# An antibody Fv against an actinomycete carbonic anhydrase

The starting design was an antibody Fv that sat across a strand and the following loop at the C-terminus of a carbonic anhydrase from Actinomycetes. All structures and outcomes here were predicted by a model, and none was measured.

Target sequence: MPSIDRLLDEAAAGAPNAAPVAADPRFDPALATAVVTCMDARIDVFALLGLRIGDAHVLRNAGGVITQDTLRGLVISQRLMGTRTIVVVHHTGCGMTNRTEDVFREEVRRDTGMRPQWAGEFMARDREVEELRQCFRRLRAEPLLPHGDDVRGYLYDMEACELVRVRPE

Starting design: VH: EVQLVESGGGLVQPGGSLRLSCAASEFDLSDYEMSWVRQAPGKGLEWVSVIEIKTTFSYADSVKGRFTISRDSSKNTLYLQMNSLRAEDTAVYYCARASDTEGFDYWGQGTLVTVSS VL: DIQMTQPPSPLFASVGDRVTITCRASQSVSNYLAWYQQKPGKAPKLLIYKASSLQSGVPSRFSGSGSETEFTLTISSLQPDDFATYYCQQYLIQRATFGQGTKVEIK

The predicted pose of the binder on its target:
Amino acid sequence: MPSIDRLLDEAAAGAPNAAPVAADPRFDPALATAVVTCMDARIDVFALLGLRIGDAHVLRNAGGVITQDTLRGLVISQRLMGTRTIVVVHHTGCGMTNRTEDVFREEVRRDTGMRPQWAGEFMARDREVEELRQCFRRLRAEPLLPHGDDVRGYLYDMEACELVRVRPE
Amino acid sequence: EVQLVESGGGLVQPGGSLRLSCAASEFDLSDYEMSWVRQAPGKGLEWVSVIEIKTTFSYADSVKGRFTISRDSSKNTLYLQMNSLRAEDTAVYYCARASDTEGFDYWGQGTLVTVSS
Amino acid sequence: DIQMTQPPSPLFASVGDRVTITCRASQSVSNYLAWYQQKPGKAPKLLIYKASSLQSGVPSRFSGSGSETEFTLTISSLQPDDFATYYCQQYLIQRATFGQGTKVEIK
């Protein structure tokens, strides 16, 4: 069972999976695309979407939702690095559906003595399509995005290995 | 004018296999969402499967594991490989094109599949 | 999956009647709702897309309304050519689902 320490030592010794970065100074993703998805360790975003290195920005968080940090990343992606299309991928069996935000904040408060002040919500069980549609609404309503209306949404069924498109409003 | 022409239907025994074809003309089917939709005699429409790009496809639960959707862009043709056929698979099978805005805007004439002993 | 429900068939009507067919979705489909007409032995024909937009070549006596979970197809003055079965269908997600159909028959 490899540990992170072993992997980091091996990387420092010879970066065995590294490919040379082209001398071209351009940083723009080749597909002009940013992907937002869940941080779930079972998701290989590049394999799932058929992406090659350099094709897209990939942003991940708890649940694949549109947070303030996600928005800032997308604004940078579109305004500075030429992306236009946003792809949001949610998945079945997401760990963000197993309690409410209020319950989670109270658990943290009990343990630390401090109530979290972040803006956030756990996702509703069995409402994956509606959760994606809320992401579309959030992005479309964001005036700081030049292209908040070019959004593609997908639900990844982890058991069936099916990627199913959900249309925006 | 856009046309979709299905073929490959026929009579087959339970447990048998059949491959349906849908030839497209006047558009490149690789650029569109394509579906198979079936209709059992005297019944309503039932979606069967969809393909849009090589990594985006899905199947109705009733056919999952038995049917495979595919396409050959060099022939501009959509396929449905049907294995382990059952009597309840008896239906007219349509291929249909969709867009993001219009639903299924073009349909073929359908091809009849009959699964009978 | 999103279930689509139409009223029981058949719906009996006479030429000239205003005919209304309803469709209910088990969850919101926004306005991604299409209506199809089908005659015996023929493929379905798209009538209405995006809940209320009339497909090219479809007579103006057909109209659609509704959003989210409740939708209506209306034929303002039924013509002999309109005796057929009508299906609603959601296309919010690629796993399309149809209502069971409503057959309009002569009274």

Numbering is sequential along each chain. Binder residues are marked heavy or light, and all others belong to the target.

Heavy Glu33, Glu52 and Asp100 formed salt bridges with the target's Arg165 and Arg167 between them, while heavy Lys64 and light Arg95 paired with target Glu162. CDR-L3 hydrogen-bonded to the backbone of both target arginines, and CDR-L1 reached Arg133 on a helix. Each design was made from the best so far, called the parent, and compared with it.

Design 1. Two CDR-H2 swaps changed heavy threonine 55 to lysine and heavy serine 58 to phenylalanine. The threonine had grazed Leu48 and Leu163, and the serine had hydrogen-bonded to Glu162. Predicted affinity fell sharply, and the starting design remained the parent. The Fv could not be placed with confidence. Phenylalanine cannot replace a hydroxyl's hydrogen bond, and lysine may have been ill suited beside two leucines.

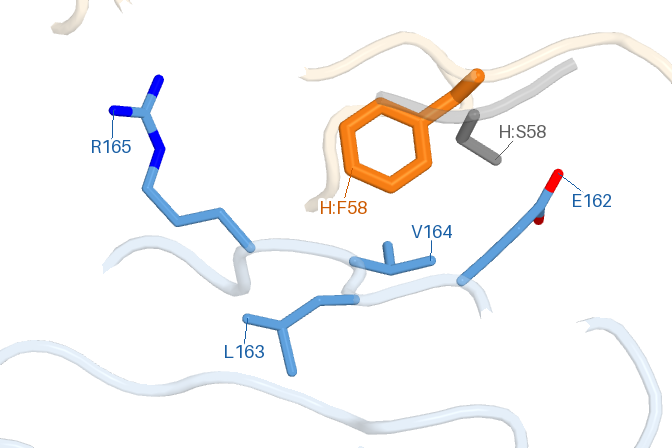
Heavy serine 58 (gray) to phenylalanine (orange), with target Glu162 through Arg165 in blue. Throughout, dashed lines are the polar contacts of just the one model drawn; the text goes by what most predictions agree on, which may be fewer bonds.

Design 2. The swaps were light serine 30 to glycine, light isoleucine 93 to threonine and light glutamine 94 to asparagine. The serine had brushed Arg133 and Glu169, the isoleucine had rested on Val129 and Val166, and the glutamine had hydrogen-bonded to Arg165's backbone. The modelled interface improved, and this became the parent. Light Asn94 kept those bonds and added packing against Val164, while light Thr93 still met Val129. Heavy Glu52 gained a hydrogen bond to Tyr154. Smaller side chains may have let the Fv settle better, though no swap was isolated.

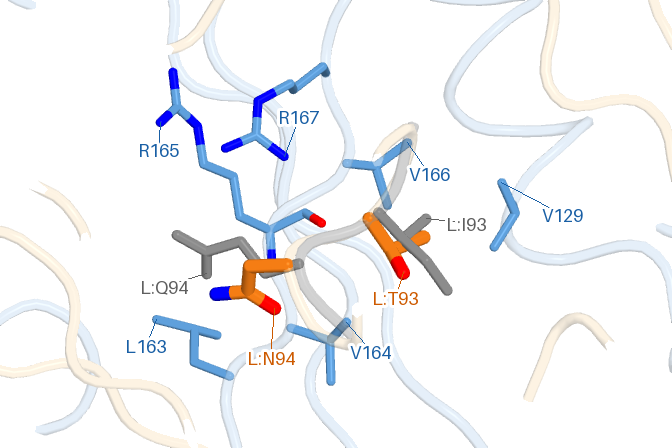
Light glutamine 94 to asparagine and isoleucine 93 to threonine, with target Val129 and Leu163 through Arg167.

Design 3. This changed heavy phenylalanine 57 to leucine, heavy tyrosine 59 to leucine and light leucine 92 to glutamate. Both aromatic residues had only skimmed Glu162, whereas the leucine had lain against Val129, Arg133 and Val166. The design scored far below the parent. No reliable pose emerged, possibly because a carboxylate had been put against two valines.

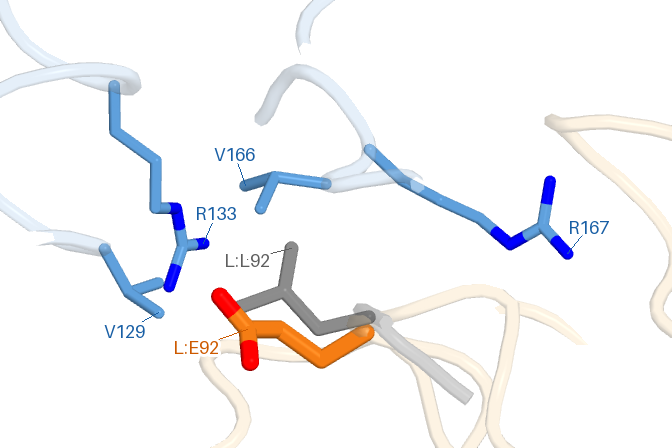
Light leucine 92 to glutamate, with target Val129, Arg133, Val166 and Arg167.

Design 4. Heavy glutamate 52 went to tyrosine, heavy aspartate 100 to tryptophan and light valine 29 to histidine. Both acids had paired with Arg165, the aspartate also with Arg167, and the valine had scarcely reached Arg133. Predicted affinity was much lower. The placement became uncertain, plausibly because bulky rings had replaced two of the arginines' charge partners.

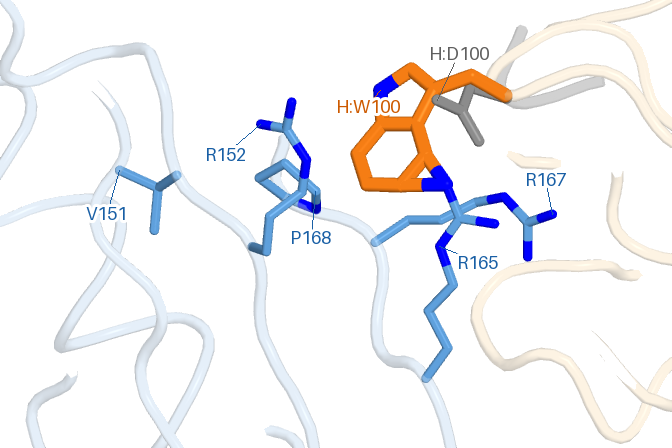
Heavy aspartate 100 to tryptophan, near target Arg152, Arg165 and Arg167.

Design 5. The same two arginine-binding acids changed again: heavy glutamate 52 to leucine and heavy aspartate 100 to glutamate. The result was inferior by the score and was dropped. Heavy Leu52 made neither the Tyr154 hydrogen bond nor the Arg165 salt bridge, and heavy Glu100 paired with Arg165 alone. Side-chain length apparently mattered here as well as charge.

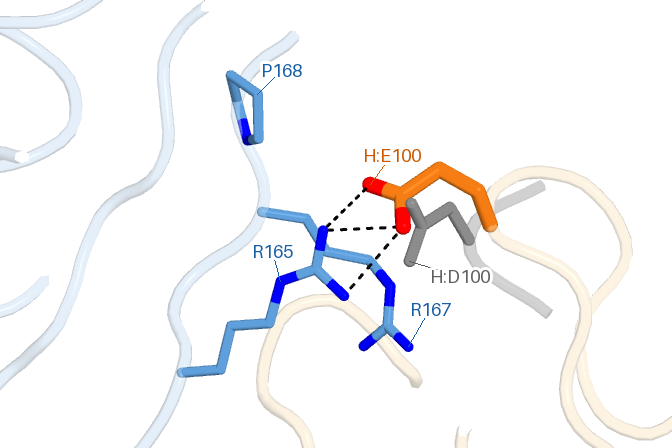
Heavy aspartate 100 to glutamate, with target Arg165, Arg167 and Pro168.

Design 6. The swaps were heavy threonine 56 to valine and light tyrosine 32 to phenylalanine. The threonine had leaned on Leu163, and the tyrosine had covered Arg167 and Pro168, hydrogen-bonding to the proline's backbone. Predicted affinity rose, and both swaps were carried forward. Heavy Val56 packed against Tyr154 as well as Leu163. Light Phe32 gave up the hydrogen bond but extended its packing to Glu169. Broader nonpolar contact probably outweighed the lost bond.

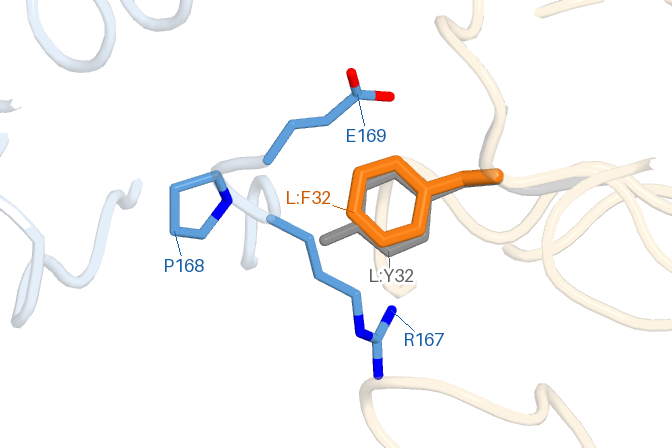
Light tyrosine 32 to phenylalanine, with target Arg167, Pro168 and Glu169.

Design 7. This combined heavy phenylalanine 57 to lysine, light serine 28 to threonine and light leucine 92 to tyrosine. The phenylalanine had grazed Glu162 and Leu163, the serine had hydrogen-bonded to Arg133, and the leucine had nestled among Val129, Arg133 and Val166. The modelled interface deteriorated badly, leaving no trustworthy pose. Tyrosine may have been too large for the leucine's site.

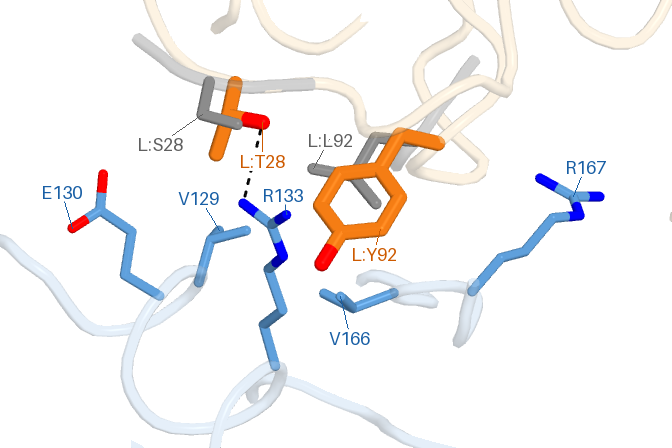
Light leucine 92 to tyrosine and serine 28 to threonine, near target Val129, Arg133 and Val166.

Design 8. Heavy phenylalanine 57 went to valine, light asparagine 31 to leucine and light asparagine 94 to aspartate. The first two had made marginal contacts, while the third had packed along Val164 and Arg165 and bonded to the latter's backbone. Predicted affinity fell steeply. Light Asp94 gained a salt bridge to Arg167 but lost the side-chain hydrogen bond, presumably because aspartate lacks an amide donor. Heavy Glu52 also lost its bridge to Arg165, although heavy Glu33 gained one.

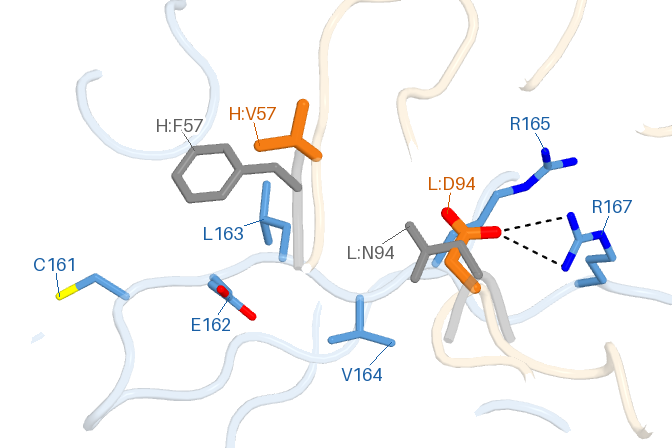
Light asparagine 94 to aspartate and heavy phenylalanine 57 to valine, with target Cys161 through Arg165 and Arg167.

Design 9. Neighbouring swaps changed light leucine 92 to tyrosine and light threonine 93 to isoleucine. The leucine had met Val129, Arg133 and Val166, and the threonine had loosely bordered Val129 and Val164 through Arg167. The pair scored far below the parent. Light Tyr92 kept the backbone bond to Arg167 but lost the packing against Arg133, and light Ile93 rested on Val166. The added bulk may have crowded the loop.

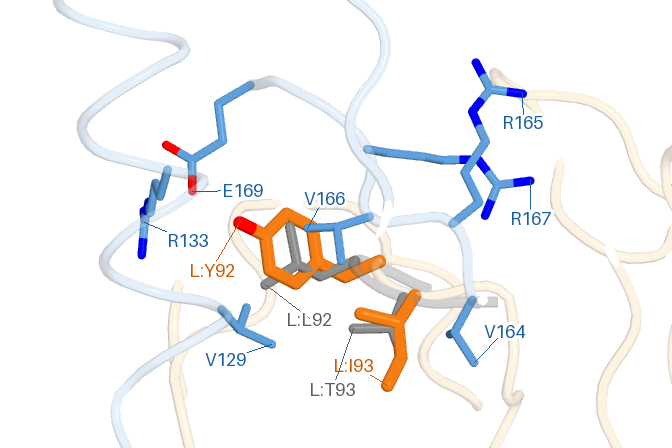
Light leucine 92 to tyrosine and threonine 93 to isoleucine, near target Val129, Arg133 and Val166.

Design 10. The swaps were heavy phenylalanine 57 to isoleucine and, in CDR-H3, heavy alanine 98 to methionine. The phenylalanine had brushed Glu162 and Leu163, and the alanine Arg167. This design was superior by the score and became the parent. Both new residues remained marginal, so their own contacts did not explain the gain. The effect may have been indirect, since heavy Glu33 added a bridge to Arg165 and heavy Lys64 packed against Glu162.

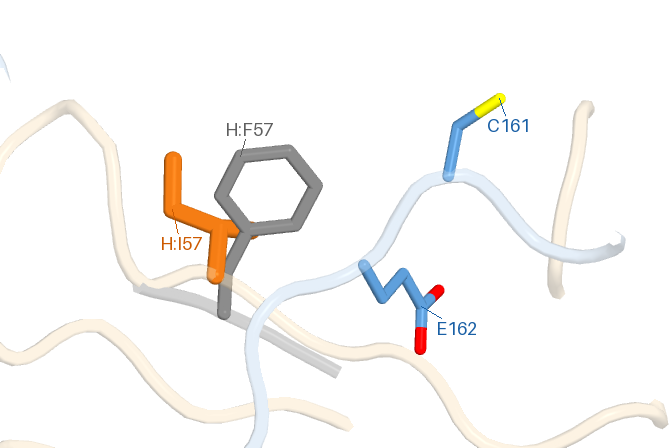
Heavy phenylalanine 57 to isoleucine, with target Cys161 and Glu162.

Design 11. This changed heavy valine 56 to glutamate, heavy tyrosine 59 to methionine and light phenylalanine 32 to leucine. The valine had rested on Tyr154 and Leu163, the tyrosine's backbone had bonded to Glu162, and the phenylalanine had spanned Arg167 through Glu169. Predicted affinity was far lower. Heavy Glu56 hardly reached its neighbours, heavy Met59 had no lasting contact, and light Leu32 covered only Arg167. Thinner packing and lost hydrogen bonds to Glu162 probably both contributed.

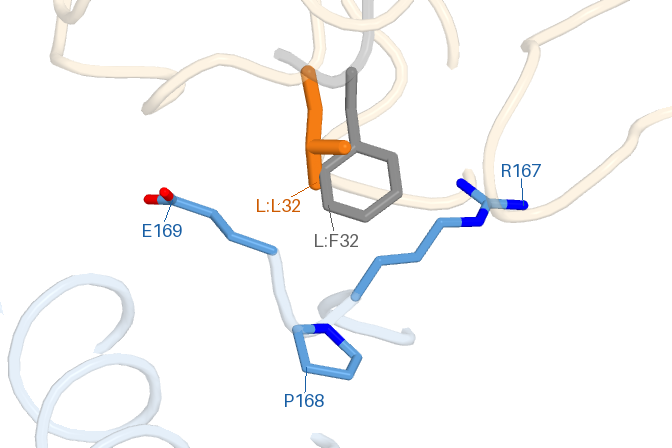
Light phenylalanine 32 to leucine, with target Arg167, Pro168 and Glu169.

Design 12. Heavy glutamate 52 went to leucine and light phenylalanine 32 to glutamate. The original acid had held Tyr154 and Arg165, and the ring had lain over Arg167 through Glu169. The modelled interface deteriorated greatly. Both replacements made only glancing contact, and heavy Asp100 lost its bridge to Arg167. The chemistry seemed mismatched twice, with a hydrocarbon at a polar site and a charge at a packing site.

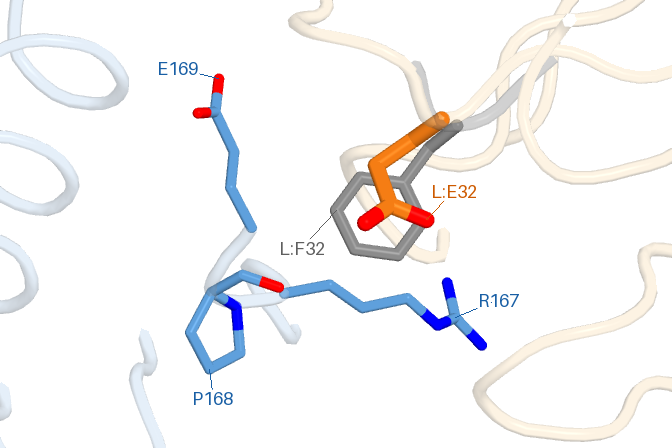
Light phenylalanine 32 to glutamate, with target Arg167, Pro168 and Glu169.

Design 13. The swaps were light glycine 30 to methionine, light tyrosine 91 to leucine and light threonine 93 to leucine. The tyrosine's backbone had bonded to Arg167, while the glycine had lightly touched Arg133 and Glu169, and the threonine Val129 and the strand. The design was far inferior by the score. It had no dependable pose, perhaps because light positions 30 and 93 lacked room for larger residues.

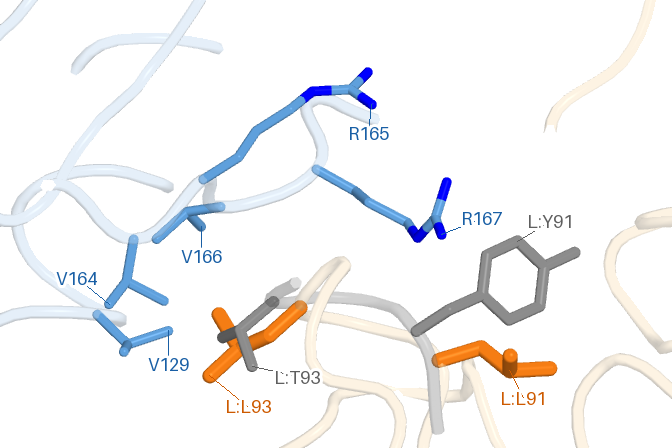
Light threonine 93 to leucine and tyrosine 91 to leucine, with target Val129 and Val164 through Arg167.

Design 14. This combined heavy serine 58 to isoleucine, light leucine 92 to proline and light asparagine 94 to serine. The serine had bonded to Glu162, the leucine had filled the site by Val129, Arg133 and Val166, and the asparagine had held Arg165. Predicted affinity fell a long way. Heavy Ile58 traded its hydrogen bond for packing against Glu162 and Val164. Light Pro92 and light Ser94 retained only their backbone bonds, suggesting that backbone pairing needed side-chain support.

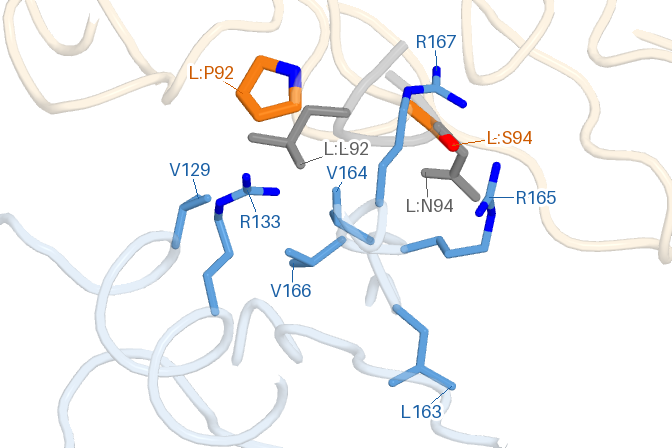
Light leucine 92 to proline and asparagine 94 to serine, with target Val129, Arg133 and Leu163 through Arg167.

Design 15. Heavy threonine 55 went to glycine, heavy valine 56 to isoleucine and light phenylalanine 32 to tyrosine. The threonine had skirted Leu48 through Gly50, the valine had met Tyr154 and Leu163, and the ring had covered Arg167 through Glu169. The design scored well below the parent. Heavy Gly55 lost contact, heavy Ile56 kept both partners, and light Tyr32 exchanged Glu169 packing for the Pro168 hydrogen bond. Heavy Glu52 lost its Arg165 bridge and heavy Tyr59 its Glu162 bond, so CDR-H2 may have shifted.

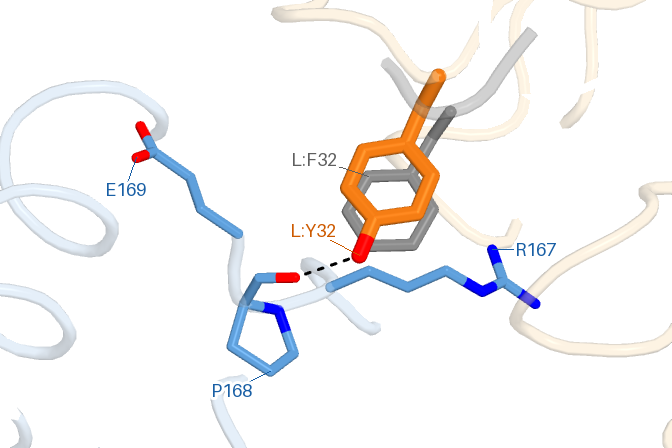
Light phenylalanine 32 to tyrosine, with target Arg167, Pro168 and Glu169.

Design 16. Two CDR-L1 swaps changed light valine 29 to isoleucine and light asparagine 31 to serine. Neither residue had touched the target consistently. Predicted affinity was essentially unchanged, and the parent was kept. Both new residues grazed Glu169, probably too loosely to matter, and light Glu68 lost its bridge to Arg133.

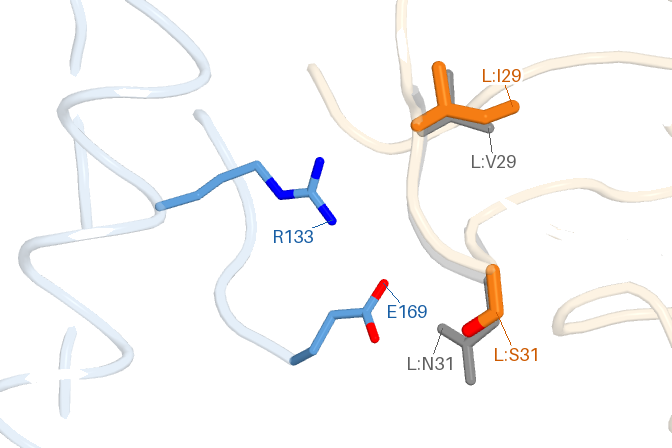
Light valine 29 to isoleucine and asparagine 31 to serine, with target Arg133 and Glu169.

Design 17. The swaps were heavy isoleucine 53 to serine, heavy threonine 55 to valine and light serine 28 to aspartate. The isoleucine had made no stable contact, the threonine had skirted Leu48 through Gly50, and the serine had bonded to Arg133. Predicted affinity was higher, and all three were kept. Heavy Val55 packed against Leu49, while heavy Ser53 stayed off the target. Light Asp28 formed a salt bridge with Arg133 as light Glu68 lost its own. The new contacts apparently outweighed any repulsion from nearby Glu130.

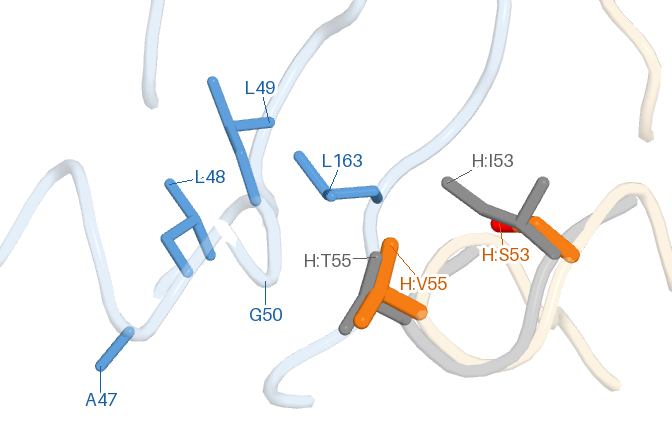
Heavy threonine 55 to valine and isoleucine 53 to serine, with target Ala47 through Gly50 and Leu163.

Design 17 was the best overall. It scored far above the starting design, and its interface was predicted with confidence.

Final design: VH: EVQLVESGGGLVQPGGSLRLSCAASEFDLSDYEMSWVRQAPGKGLEWVSVIESKVVISYADSVKGRFTISRDSSKNTLYLQMNSLRAEDTAVYYCARMSDTEGFDYWGQGTLVTVSS VL: DIQMTQPPSPLFASVGDRVTITCRASQDVGNFLAWYQQKPGKAPKLLIYKASSLQSGVPSRFSGSGSETEFTLTISSLQPDDFATYYCQQYLTNRATFGQGTKVEIK

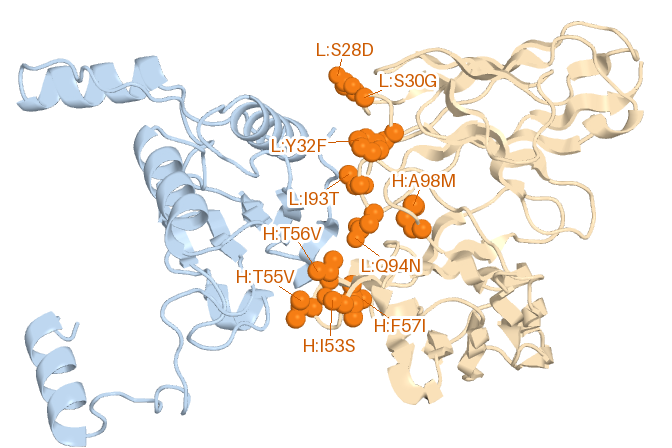
The final complex, with the target pale blue, the binder pale orange and side chains that differ from the start as orange spheres.

The predictions favored acids at heavy 33, 52 and 100 around the target's Arg165 and Arg167, with heavy Ser58, heavy Lys64 and light Arg95 holding Glu162. Along the strand, they favored CDR-L3 backbone pairing supported by leucine at light 92, a modest threonine at light 93 and asparagine's amide at light 94. At the edges, they preferred valines at heavy 55 and 56 against Leu49, Tyr154 and Leu163, phenylalanine at light 32 over the terminal loop, and aspartate at light 28 facing Arg133. They disfavored removing the heavy-chain acids, adding bulk or negative charge at light 92 to 94, and putting a charge or a smaller side chain in place of the ring at light 32. Because swaps always came in groups, each single-position preference is an inference.